# Designing a minibinder against a Variovorax FHA domain

The surface this binder covers is mostly β-sheet. It offers an exposed strand edge, a patch of leucines, isoleucines and a phenylalanine, and a pair of arginines, with a short helix alongside. The target is an FHA domain-containing protein from an unclassified Variovorax, possibly just one domain of it.

Target sequence: MKRSLIQLDHGLSKLTILPSNNVVIGRDSVCDVVVYDERVSRQHVRIAMSRYTSGILDLSSRNGLYVNGFKVKAGQLRHLDVIRIGNTRFRFFETAPVGPDSALALMQST

Starting binder, 76 residues: MSELEDFDLEPKIIIEGSRKDDGKVTKVKLEAAKKDGIYYVILRISDGSDEEVRLEVNEEEFYELISIVLSILNSQ

This is the structural model for those sequences.
């Protein structure tokens, strides 16, 4: 199971394939995912991922954590969930690996 | 409007589909073109709010985007 984020809301976005089972998102350059948003705390949220589940935790941020529009302190993350911290939104993905040949075959069938 | 035409890119790859789940419809469209080892991608996911994102990705990241589209269309 691979997990990734796509930042929403404007111009050129970045796909971030999450490199480990535990990532911190925040404004501080030491975070695993760095966000350039003054309304985002230095260490804002943690995403913890196991084989079967993913969770997100607010790290006592100034402006809080929103998942699918609801303010939460902690919660389970599911495929296609939208995370908001400050003015920054991400869409969260969980995917099973698809080999290049399988992806090409599906593209040709469409 | 075709946003990939702004990059003067060929060939164009398009994957489009929809899924109905208890009366809710999720639509997804991925348009991509490759130039000099970079994939220029427009991804739209419509599932209650319409969101369009643009990405410039390498080949590994492009296959992950394909996996994302497939997971939306084949979600169980």
């Amino acid at each position: 199971m691979k997990r990734s984020l796509i930042q929403l809301d404007h111009g050129l976005s970045k796909l971030t394939i999450l490199p480990s089972n535990n990532v911190v998102i925040g404004r501080d350059s030491v975070c695993d995912v760095v966000v350039y948003d003054e309304r985002v705390s230095r260490q804002h949220v943690r995403i913890a991922m196991s084989r079967y589940t993913s969770g997100i935790l607010d790290l006592s941020s100034r402006n809080g954590l929103y998942v699918n529009g609801f303010k939460v302190k902690a919660g389970q993350l599911r495929h296609l969930d939208v995370i908001r911290i400050g003015n920054t939104r991400f869409r969260f993905f969980e995917t099973a690996p698809v080999g290049p040949d399988s992806a090409l075959a599906l593209m040709q069938s469409t | 409007m075709s946003e990939l035409e702004d990059f003067d890119l060929e060939p164009k790859i398009i994957i489009e589909g929809s899924r109905k789940d208890d009366g809710k419809v999720t639509k997804v469209k991925l348009e991509a073109a490759k130039k000099d080892g970079i994939y220029y991608v427009i991804l739209r996911i419509s599932d209650g709010s319409d969101e369009e994102v643009r990405l410039e990705v390498n080949e590994e990241e492009f296959y992950e985007l394909i996996s994302i589209v497939l997971s939306i269309l084949n979600s169980q």

The binder meets this surface mainly with its third and fourth strands and second helix. Every structure here is computed, not measured, and each edit's effect is inferred from how a prediction model rates the interface. Each candidate is built on the best design so far and compared with it.

## The periphery and the central sheet

Candidate 1, L9E/R44D, changes a binder loop residue and a third-strand residue, neither in steady contact with the target. The prediction is essentially unchanged, and the edits are dropped. Both new acids also stay clear of the target, which probably explains why their charge matters little.

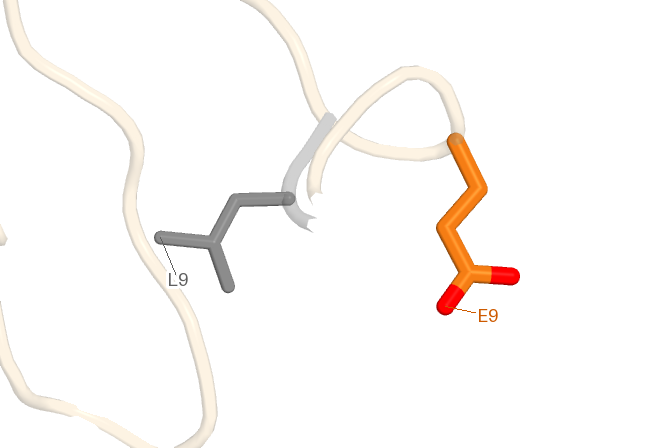
L9E, with the old binder overlaid on the new pose and no target residue near enough to draw; close-ups show old side chains in gray, new ones in orange and target residues in blue. In every panel, a dashed line is a polar contact in that particular model; the text goes by what most predictions agree on, which may be fewer bonds.

Candidate 2 makes E64R/L65F in the second helix. Binder E64 lies against target K2, L15 and I17 and hydrogen-bonds to T95, while binder L65 rests on target L15. A large predicted loss follows, and the model cannot place the binder reliably. Arginine may be repelled by target K2, or phenylalanine may crowd target L15.

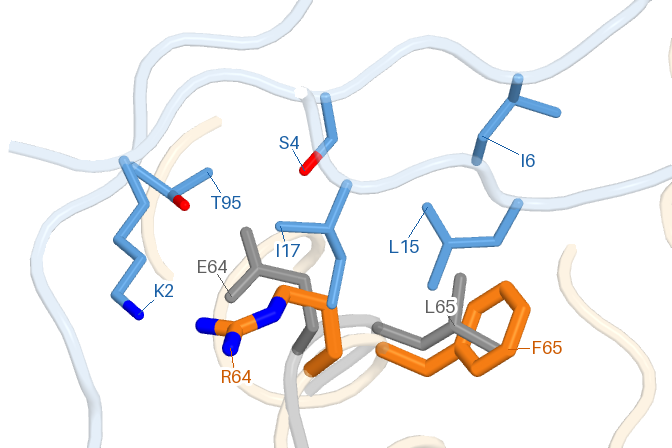
E64R/L65F with target K2, L15, I17 and T95.

Candidate 3 combines E51D/L55N/Y63W. On the fourth strand, binder E51 touches target L8 and forms salt bridges with R89 and R91, and binder L55 contacts target I6, S13, K14 and L15. Binder Y63 meets target P100 and A103. The result is a large predicted loss. D51 no longer pairs with target R89, N55 only grazes target S13 and K14, and W63 keeps only target A103. Binder R54 also loses its backbone hydrogen bond to target S13. A polar amide replacing a well-seated leucine is a plausible cause, though not an isolated one.

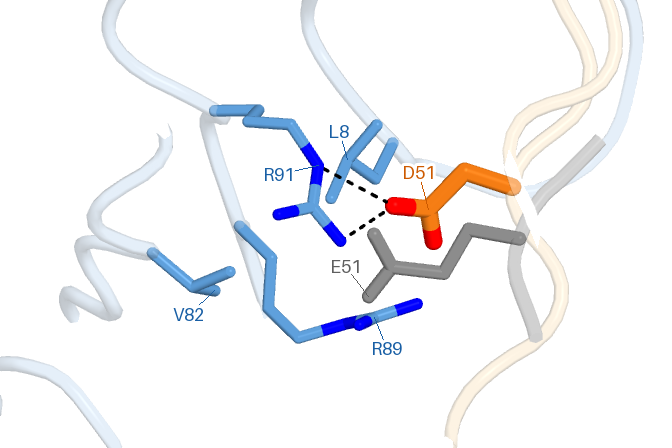
E51D with target L8, R89 and R91.

In candidate 4, E51D/E64A/I68L, the acid facing the target arginines is shortened, binder E64 is trimmed beside target K2, L15 and I17, and binder I68 is reshaped where it meets target F93 and T95. This too is a large predicted loss, with no dependable placement. Alanine may cover too little of the sheet, or leucine may fit it poorly.

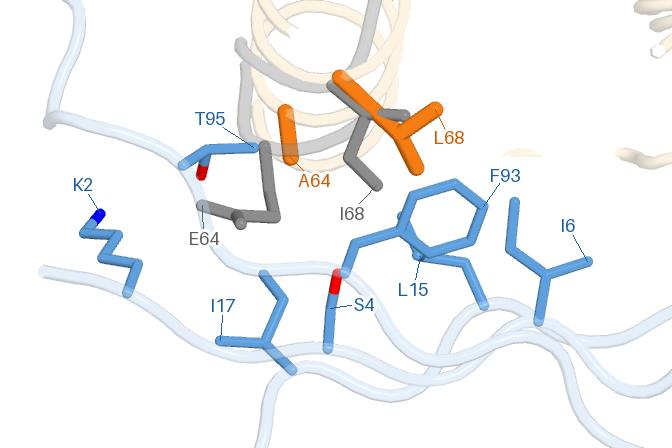
I68L and E64A with target K2, L15, I17, F93 and T95.

Candidate 5 is L43K/E56R/E61F. Binder L43 brushes target I6, binder E56 touches target L12, and binder E61 touches target L15. The predicted loss is large, and the binder's position becomes uncertain. Lysine would bring charge close to a nonpolar patch and phenylalanine would add bulk, but the effects cannot be separated.

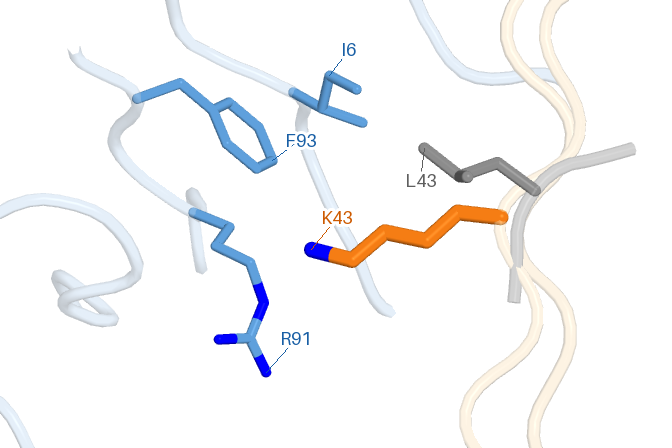
L43K near target I6, R91 and F93, with the variant overlaid on the earlier pose.

## The arginine pair and its surroundings

Candidate 6 pairs I14V/E51D. Binder I14, on the first strand, makes glancing contact with target T110, and binder E51 bridges target R89 and R91. This brings a predicted gain, and both edits are carried forward. V14 has no steady contact, while D51 keeps both salt bridges and target L8 despite sitting near the like charge of target D9. The contacts do not explain the gain, but they suggest E51D was not the main problem in candidates 3 and 4.

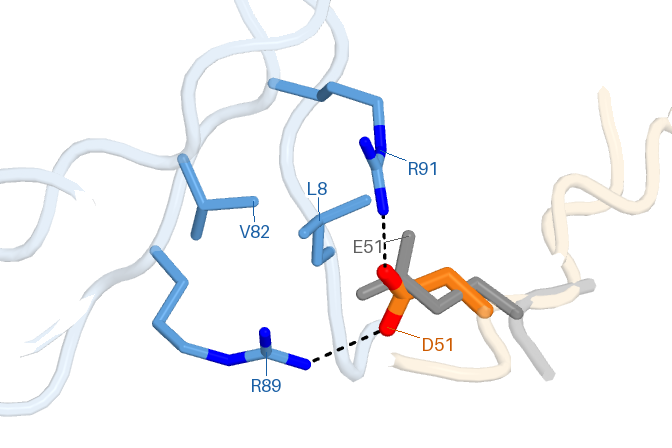
E51D with target L8, V82, R89 and R91.

Candidate 7, D51K/Y63L, reverses the charge facing those arginines and replaces binder Y63, now against target A103 and M107. The model returns a large predicted loss. The binder adopts a different pose, with K51 skimming target M107, Q108 and T110, and L63 on target L80 and R91. Repulsion between lysine and the arginines is a likely contributor.

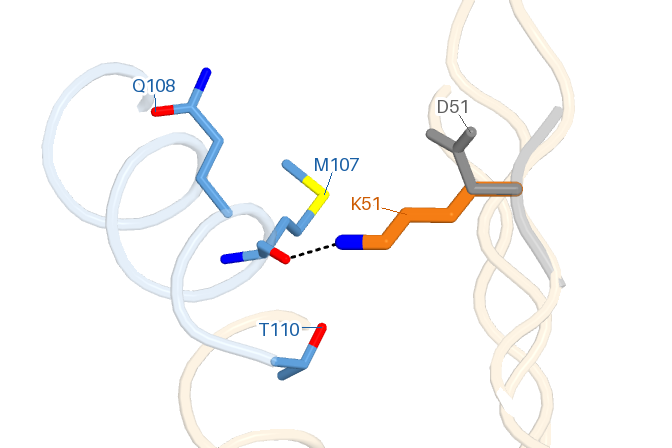
D51K with target M107, Q108 and T110, the old binder overlaid on the new pose.

Candidate 8 tries E61F/S71I in the second helix. Binder E61 touches target L15, and binder S71 sits against target H79 and hydrogen-bonds to the backbone of target E94. Another large predicted loss results, with no trustworthy pose. Isoleucine cannot make serine's side-chain hydrogen bond, and E61F, shared with candidate 5, is also suspect.

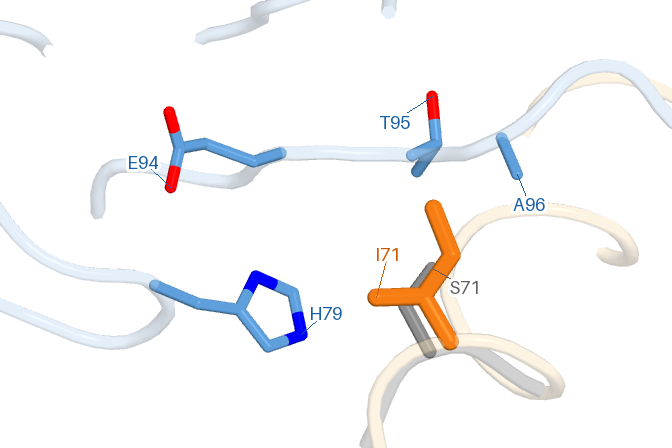
S71I near target H79, E94, T95 and A96, with the variant overlaid on the earlier pose.

Candidate 9 is K12L/I45L. Binder K12 has no steady contact, whereas binder I45, on the third strand, lies against target R91 and F93. The pair gives a predicted loss. L12 of the binder stays off the target, and L45 keeps target R91 but loses F93. Isoleucine's branching, which also suits strands, may fit this site better.

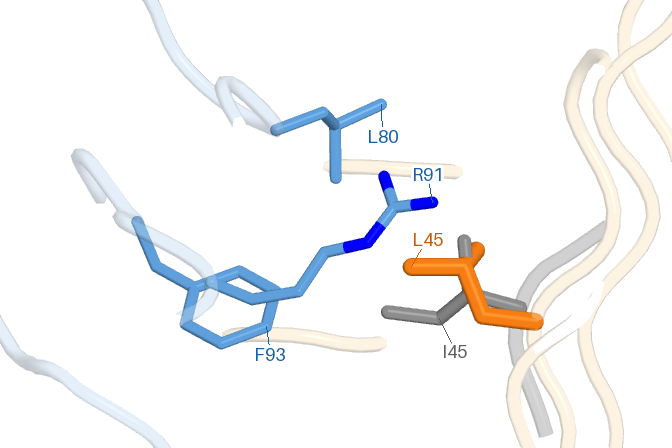
I45L with target L80, R91 and F93.

## Around target L80

Candidate 10, D21I/V25E, alters the binder's first and second strands at positions without steady target contact. A predicted gain makes this the best design so far, and both edits stay. I21 just reaches target L80, and E25 makes no lasting contact. A nonpolar neighbour may suit that leucine, but so faint a contact explains little.

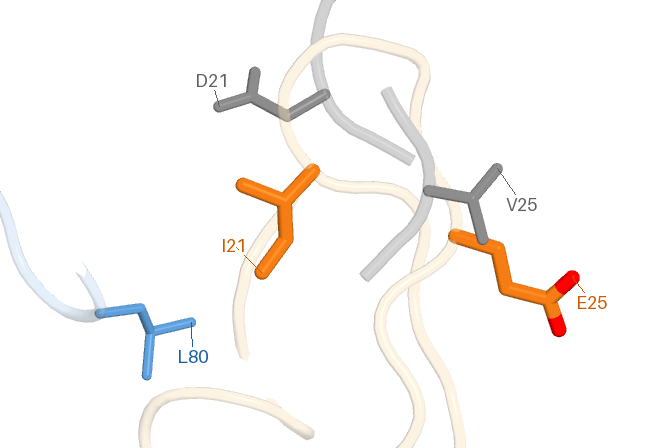
D21I/V25E with target L80.

Candidate 11 makes F62Q/I72M in the second helix, where binder F62 meets target M107 and binder I72 meets target L80. It comes out as a large predicted loss. M72 still reaches target L80, but Q62 loses its contact. Binder I13 also parts from target M107, and binder S71 from target H79. Removing the aromatic ring may loosen the nonpolar seat for the target's helix.

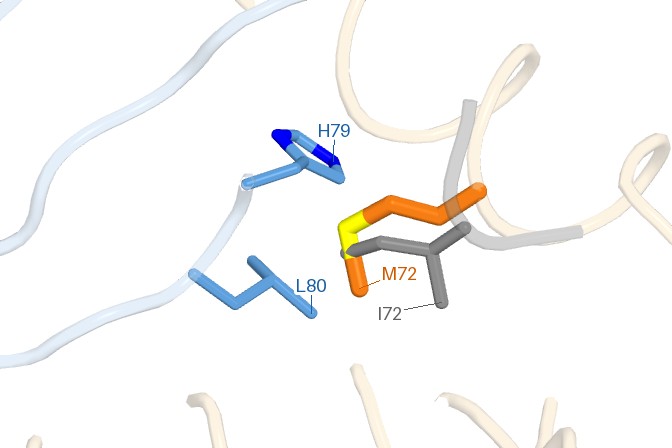
I72M with target H79 and L80.

Candidate 12, I45Q/V69I, changes the binder residue against target R91 and F93 and a helix residue with no steady contact. The predicted loss is large, and no pose is reliable. Polar glutamine is probably a poor partner for target F93, consistent with candidate 9, though V69I could disturb the binder's own packing.

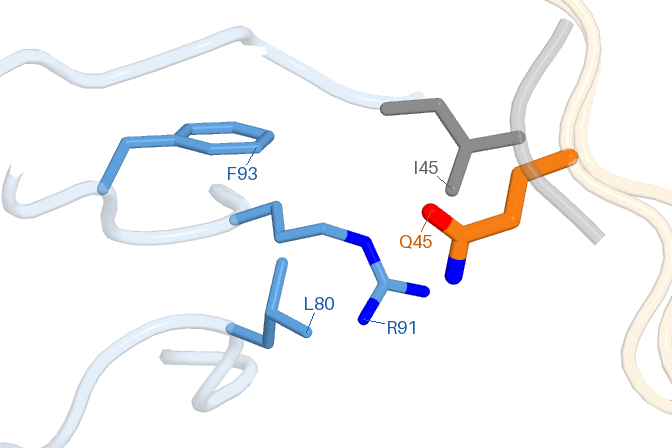
I45Q with target L80, R91 and F93.

In candidate 13, I13T/D47N, the outgoing binder residues are I13, which touches target M107, and the loop residue D47, which forms a salt bridge with target R91. The outcome is a predicted loss. T13 has no steady contact, and N47 only brushes target L80 and R91. Either the lost nonpolar contact or the lost charge could be responsible.

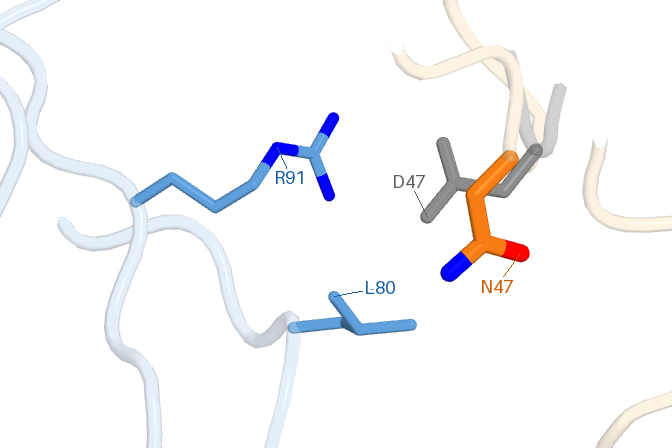
D47N with target L80 and R91.

## The strand edge and target L15

Candidate 14 is E56L/L65M, with binder E56 against target L12 and binder L65 against target L15. This is also a predicted loss. L56 keeps its partner, but M65 only grazes target I6 and L15. The contact between binder I13 and target M107 disappears, as does a salt bridge between binder E64 and target K2. Flexible methionine may fill the site less snugly than leucine.

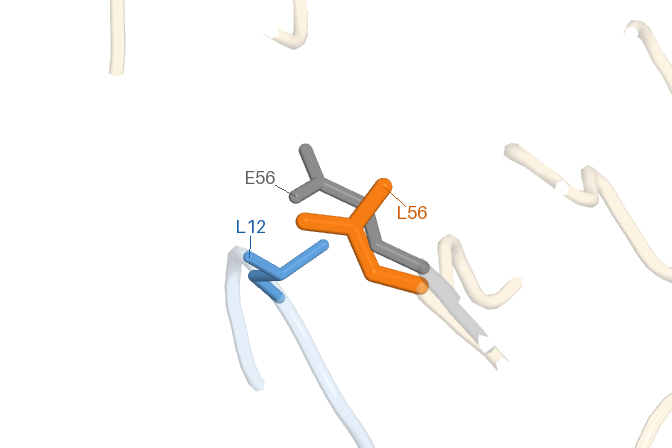
E56L with target L12.

Candidate 15 combines D8G/E64V. Binder D8 is a loop residue without steady contact, and binder E64 touches target L15 and pairs with target K2. The prediction holds about level, and neither edit is kept. V64 lies against target K2, L15 and I17, so extra nonpolar contact may offset the lost salt bridge.

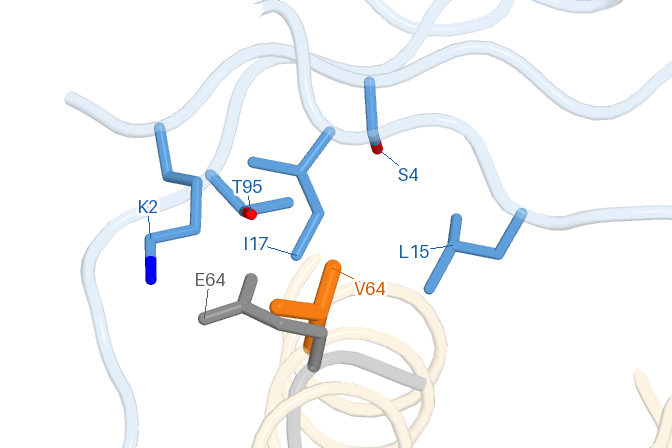
E64V with target K2, L15 and I17.

Candidate 16 is I13L/R54Y/E64V. Binder I13 touches target M107, binder R54 hydrogen-bonds through its backbone to target S13, and binder E64 again pairs with target K2. Together the edits yield a predicted gain and are kept. L13 retains target M107, V64 covers target K2, L15 and I17, and Y54 preserves the backbone bond while adding contact with target L12. Binder D51 loses its bridge to target R91, and binder L55 its contact with target I6. Since E64V brought no gain in candidate 15, the tyrosine's new contact is a plausible source, though I13L may contribute.

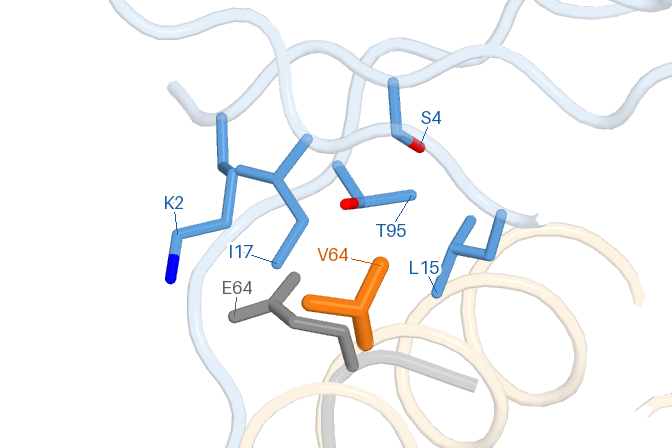
E64V with target K2, S4, L15, I17 and T95.

## The whole interface

Candidate 16 is the best design overall. It carries I13L/I14V/D21I/V25E/E51D/R54Y/E64V and shows a large predicted gain over the start, with a confidently modelled interface.

Final binder: MSELEDFDLEPKLVIEGSRKIDGKETKVKLEAAKKDGIYYVILRISDGSDDEVYLEVNEEEFYVLISIVLSILNSQ

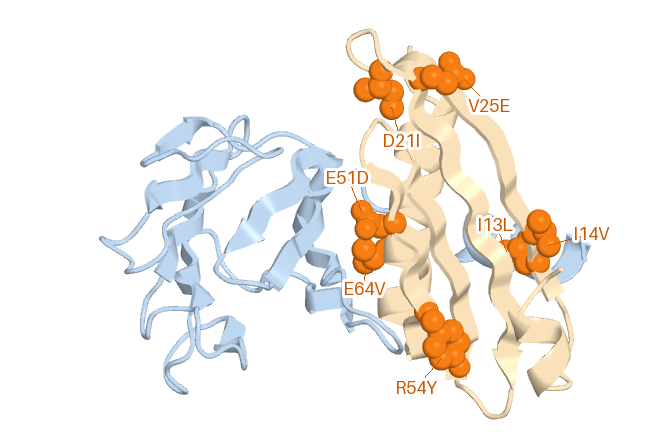
The final complex, with the target in pale blue, the binder in pale orange and side chains that differ from the start as orange spheres.

Every candidate changes several residues, so preferences at single positions remain inferences. The predictions favor a nonpolar centre: binder L55 and L65 on target L15, and binder I45 and I68 on target F93. Binder position 64 accepts glutamate or valine. At the strand edge, the favored design keeps a backbone hydrogen bond from binder position 54 to target S13, with an aromatic side chain against target L12.

Around that centre, the predictions favor acids at binder positions 47 and 51 for target R91 and R89, and a small hydrogen-bonding residue at binder position 71 beside target H79. The target's helix is best matched by nonpolar and aromatic side chains, with binder L13 and F62 on target M107 and binder Y63 on target P100 and A103.

The changes to avoid, judging by the predicted losses, are positive charge at binder positions 51 and 64, polar replacements at 13, 45, 55 and 62, and added bulk at 61, 65 and 71.